The binder covered a mostly nonpolar surface on a helix-turn-helix DNA binding domain protein from an unclassified Nyceiraevirus, made up of an exposed strand edge, a neighbouring strand and the loop beyond it. All the structures and binding outcomes described here were computed, and none was measured.

Target sequence: MRQLFITDQVRRARHLTVMMHCIIVIRMATAKLLTSTQAGLLIGKSSRTVIRLIEAGEIPVLGKLDGPNGPYVIQETDVVAYIDRAKASA

Starting binder, a 94-residue minibinder: SRRERRIMEFVEYAALREFEKNPEGEVTVSLVVGDIEYRVEIMKDPNDPSKIKVIFYRIDLSDPNKPPERKEIILTKREAEERRKRLERIFRNQ

In the starting model, the binder's first strand paired through backbone hydrogen bonds with the target's edge, from Arg27 to Leu33. Its first helix lay across the target's Leu62 to Asp66.

The first round put glutamine in place of the binder's Phe10, and the design scored below the start. The ring had projected from the first helix onto the target's Leu33, Val73 and Leu62 to Leu65. With glutamine the complex could not be modelled reliably, probably because a polar amide suited this greasy patch poorly.

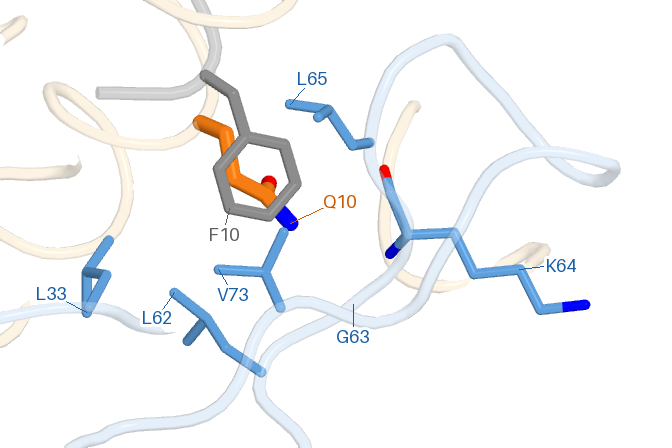
Glutamine in place of Phe10, near the target's Leu33, Leu62 to Leu65 and Val73, with the old side chain gray, the new one orange and target residues blue. Only one of the repeated predictions is pictured each time, with dashes for its possible hydrogen bonds; the description keeps to bonds found in a majority of the models.

Aspartate in place of Ile7, in the same helix, was predicted to be tolerated. Isoleucine had rested against the target's Leu65, but the variant's placement was uncertain, so this was thin evidence that a charge could sit there.

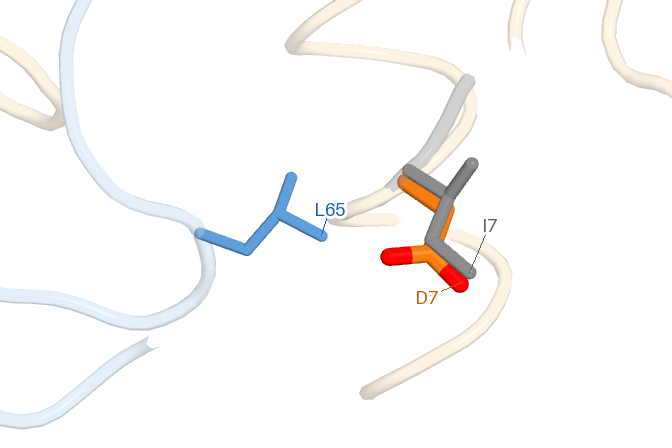
Aspartate in place of Ile7, beside the target's Leu65.

With alanine in place of Arg3 and tryptophan in place of Phe91, the modelled interaction got weaker. Arg3, in the first helix, had formed a salt bridge with the target's Asp66, while Phe91, in the second, had grazed its Gly63 to Leu65. No dependable structure emerged, and either the lost charge or the larger ring could have been responsible.

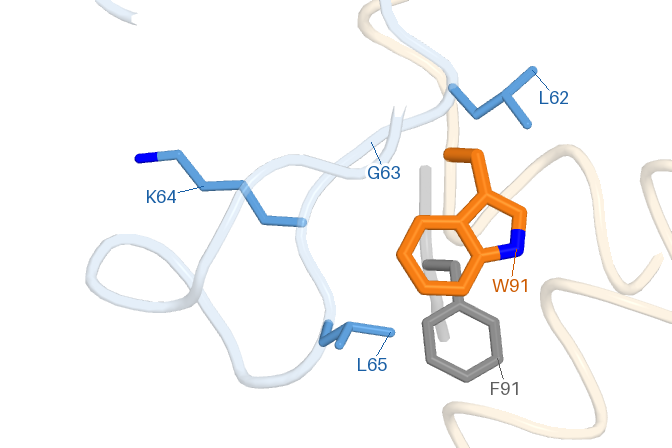
Tryptophan in place of Phe91, with the target's Leu62 to Leu65.

Phenylalanine in place of Glu26, on the binder's first strand, left predicted affinity about the same. The backbone bonds to the target's Arg27 and Ala29 survived, as they needed no particular side chain. The ring added packing against the target's Met28, to no evident benefit.

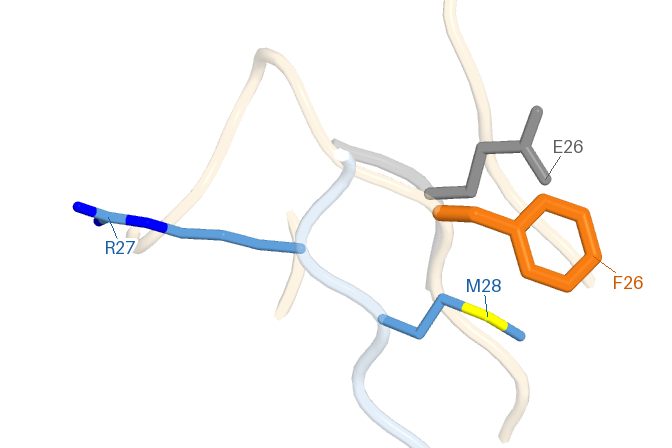
Phenylalanine in place of Glu26, with the target's Arg27 and Met28.

Next, phenylalanine in place of Arg6 was predicted to be damaging. This first-helix arginine had only brushed the target's Leu65 and Asp66, and the variant could not be placed with confidence. A positive charge near Asp66 may have helped, though such light contact explained little.

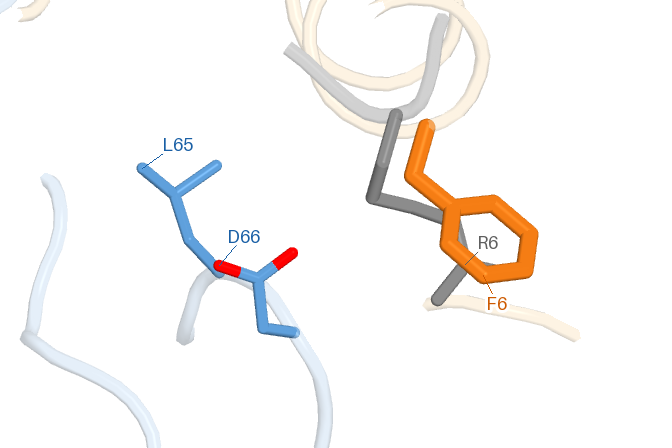
Phenylalanine in place of Arg6, near the target's Leu65 and Asp66.

Lysine in place of Phe10 gave lower predicted affinity. As with glutamine, the ring's packing around the target's Leu62 and Leu65 gave way to an uncertain arrangement. Burying a charge among nonpolar groups was presumably costly.

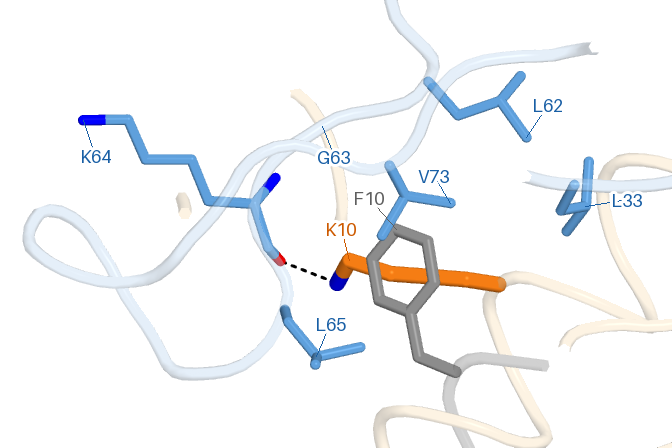
Lysine in place of Phe10, with the target's Leu33, Leu62 to Leu65 and Val73.

A round with serine in place of Glu18 scored level with the starting design. The glutamate, further along the first helix, had made only glancing contact with the target's Gln75. Serine made no lasting contact, so little seemed to have been at stake.

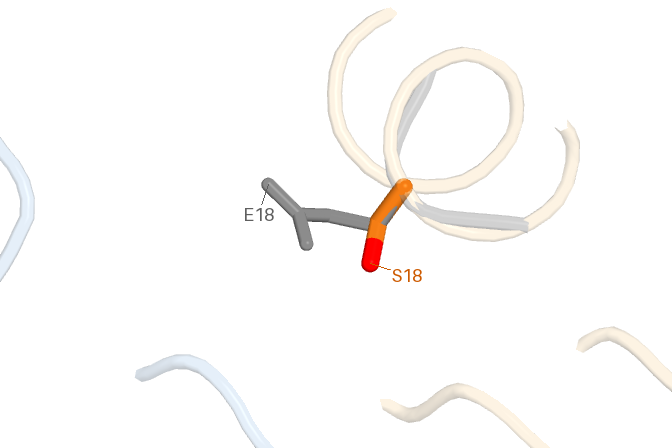
Serine in place of Glu18, with the old binder laid onto the new pose and no target residue close enough to draw.

The modelled interaction weakened with asparagine in place of Leu31. From the binder's pairing strand, leucine had leaned on the target's Leu33 and Leu34. The variant yielded no trustworthy structure, and its shorter, polar side chain was probably a poor partner for those leucines.

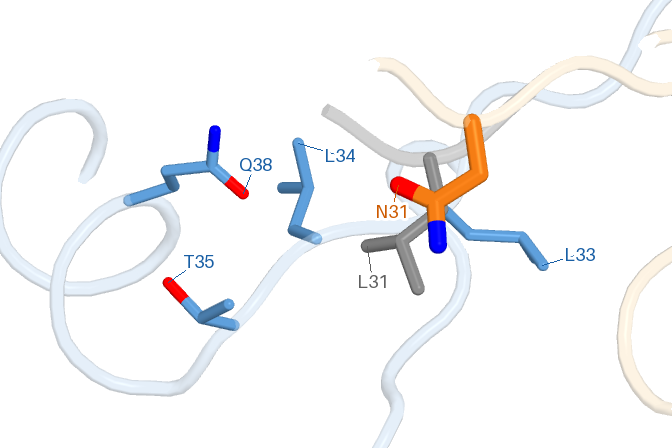
Asparagine in place of Leu31, by the target's Leu33, Leu34, Thr35 and Gln38.

Methionine in place of Phe10 was predicted to be advantageous, and the variant became the best design so far. Methionine kept the contacts with the target's Leu62 to Leu65 and Val73 but gave up Leu33, which the binder's Ala14 now covered. The binder's Tyr13 and Arg3 also settled against the target's Leu62 and Asp66, respectively. Nonpolar, unlike glutamine or lysine, and more flexible than phenylalanine, methionine may have let the helix seat better.

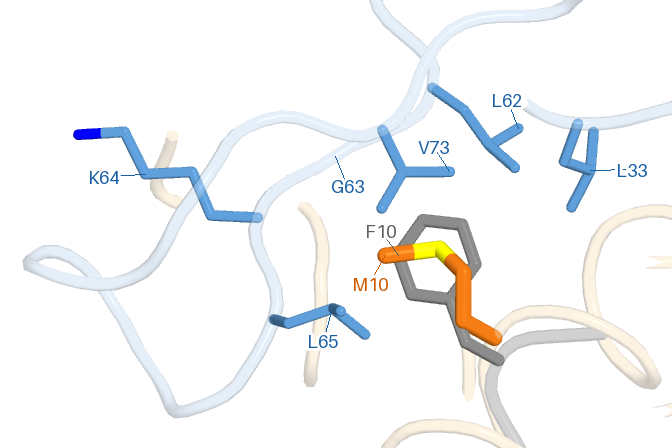
Methionine in place of Phe10, with the target's Leu33, Leu62 to Leu65 and Val73.

On that design, tyrosine in place of Ser30 made predicted affinity far higher, and the substitution was kept. Serine had contributed only backbone bonds to the target's Ala31 and Leu33. Tyrosine preserved these and laid its ring over the target's Thr30, Ala31 and Lys32, while the binder's Thr28 gained packing on Thr30. Covering the face of the paired strands apparently outweighed the loss of the new Arg3 and Tyr13 packing and of a contact between the binder's Leu31 and the target's Val73.

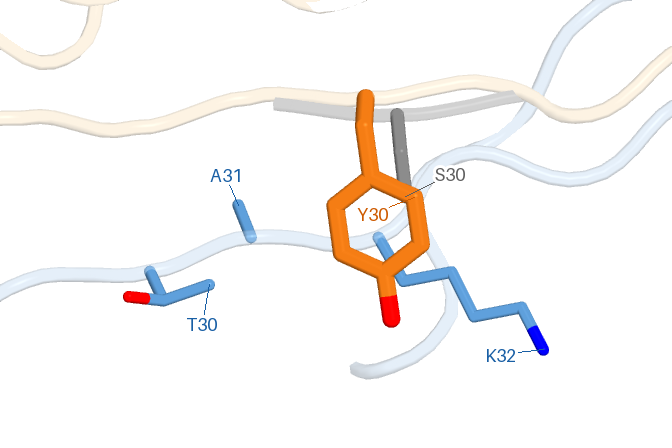
Tyrosine in place of Ser30, with the target's Thr30, Ala31 and Lys32.

Leucine in place of Glu18, together with leucine in place of Val33, strengthened the modelled interaction, and both were carried forward. Glu18 had by then been hydrogen-bonded to the target's Gln75, and its replacement packed against the target's Ala29 instead. On the binder's strand, Val33 had made no stable contact, whereas leucine just reached the target's Thr35 and Gln38. The binder's Arg92 also gained a hydrogen bond to the target's Val61 backbone. Added nonpolar contact may have helped, but neither substitution was tried alone.

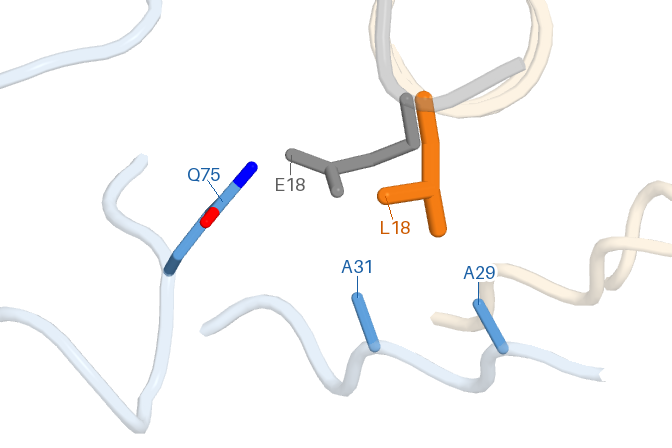
Leucine in place of Glu18, with the target's Ala29, Ala31 and Gln75.

Lysine in place of Arg92, in the second helix, scored much like the best design so far, and arginine stayed. Arginine had bonded to the backbone of the target's Val61 and Leu62, while lysine reached only Val61. One long, positively charged donor seemed to serve about as well as the other.

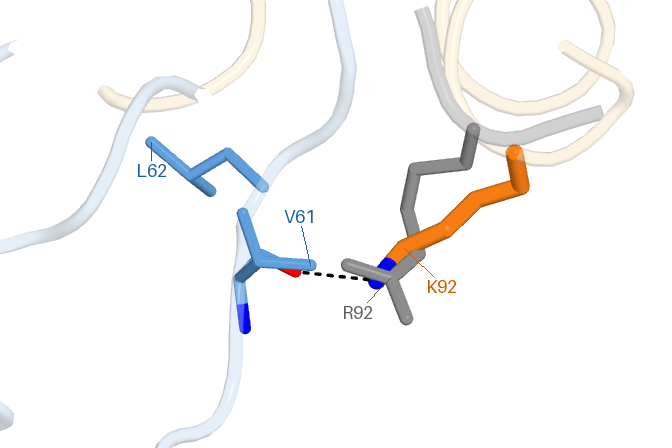
Lysine in place of Arg92, with the target's Val61 and Leu62.

Predicted affinity was lower with leucine in place of Phe91. The backbone hydrogen bond from this position to the target's Lys64 dwindled to a light touch, and the binder's Arg92 lost its bond to the target's Val61. Phenylalanine may have held the helix end in position, in a way that neither leucine nor, possibly, tryptophan could.

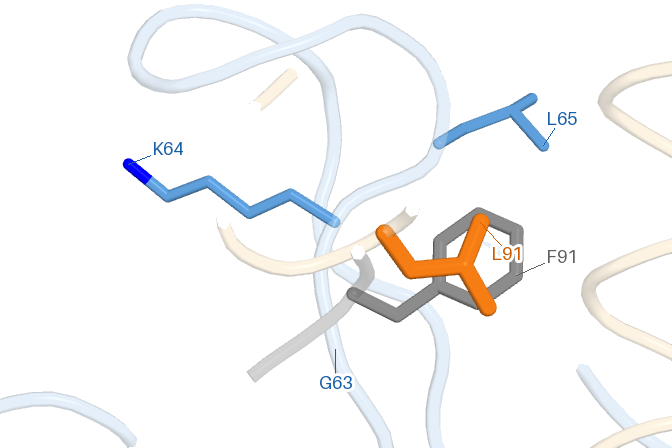
Leucine in place of Phe91, with the target's Gly63, Lys64 and Leu65.

Glutamine in place of Glu9 was predicted to be tolerated, but was not adopted. Neither side chain at this first-helix position engaged the target consistently, so its charge probably mattered little.

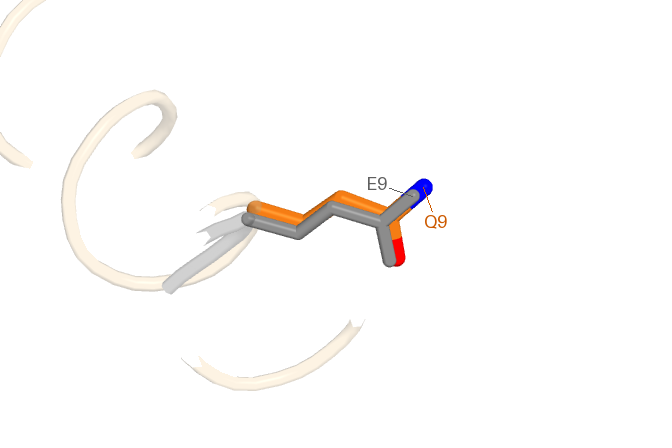
Glutamine in place of Glu9, with no target residue close enough to draw.

With isoleucine in place of Val32, the modelled interaction was essentially unchanged, and valine remained. Both strand residues bonded to the target's Gln38 through their backbone, and the extra carbon found no new contact.

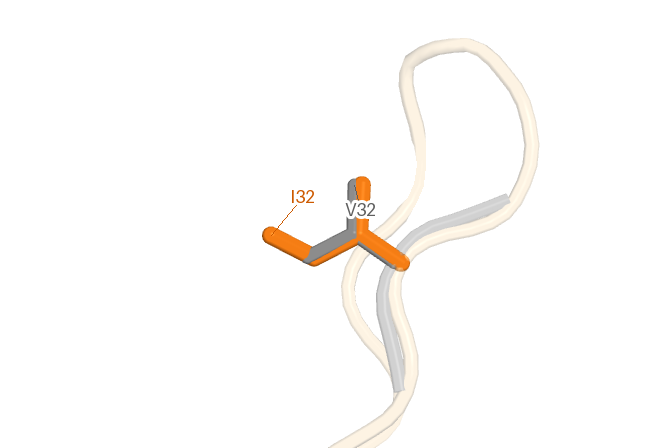
Isoleucine in place of Val32, with no target residue near enough to be shown.

Glycine in place of Ala14 scored above the best design so far and was retained. Alanine had packed from the first helix against the target's Leu33 and Leu62, whereas glycine only skimmed Leu62. The binder's Met10 regained packing on the target's Leu62, and its Val29 lost packing on the target's Ala31. Glycine usually destabilises helices, and although removing the methyl group may have eased crowding, the contacts did not clearly explain the gain.

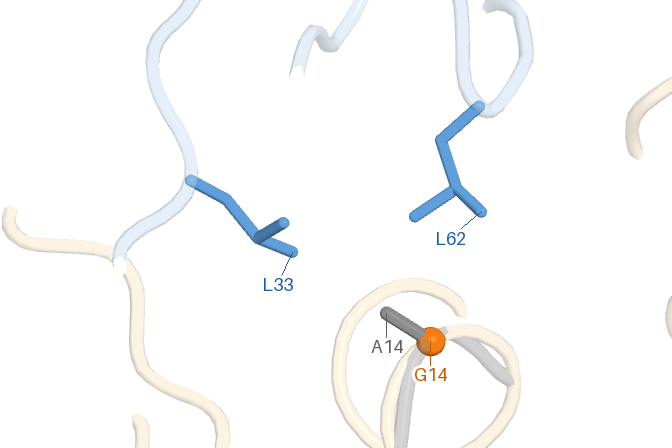
Glycine in place of Ala14, with the target's Leu33 and Leu62.

Valine in place of Leu31 was predicted to be damaging, so leucine stayed. The shorter side chain still met the target's Leu33 but no longer reached Leu34, and new packing of the binder's Phe91 on the target's Leu65 did not compensate. Taken with asparagine, this suggested that the site needed reach as well as nonpolar character.

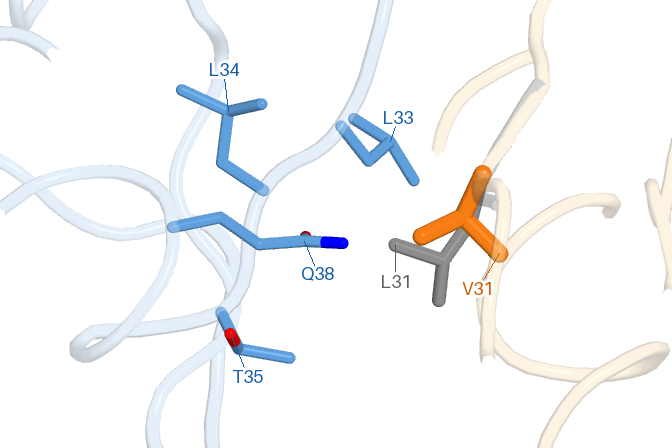
Valine in place of Leu31, with the target's Leu33, Leu34, Thr35 and Gln38.

The best design overall carried Met10, Gly14, Leu18, Tyr30 and Leu33. Its interface was modelled with confidence, and its predicted affinity was far higher than at the start.

Final binder: SRRERRIMEMVEYGALRLFEKNPEGEVTVYLVLGDIEYRVEIMKDPNDPSKIKVIFYRIDLSDPNKPPERKEIILTKREAEERRKRLERIFRNQ

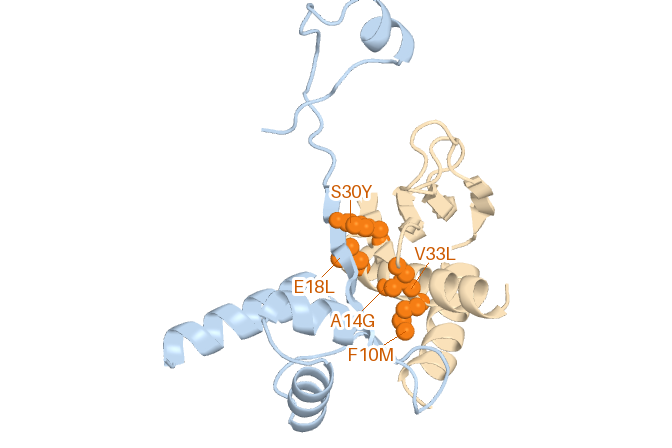
The final complex, with the target pale blue, the binder pale orange and side chains that differ from the start as orange spheres.

The predictions favored a binder strand that paired with the target's edge through positions 26, 28 and 30 and bonded to its Gln38 through position 32. That strand did best with an aromatic ring at 30, over the target's Thr30 to Lys32, and a leucine at 31, long enough to span the target's Leu33 and Leu34.

In the binder's first helix, they favored a flexible nonpolar side chain at 10, facing the target's Leu62 to Leu65 and Val73, and minimal bulk at 14, with Tyr13 and Arg17 lying against the target's Leu62. Leucines at binder positions 18 and 33 were supported only as a pair. In the second helix, phenylalanine at 91 and a long, positive donor at 92 suited the target's backbone from Val61 to Lys64. The models argued against polar or charged residues at 10, shorter or polar ones at 31, leucine at 91 and phenylalanine in place of Arg6.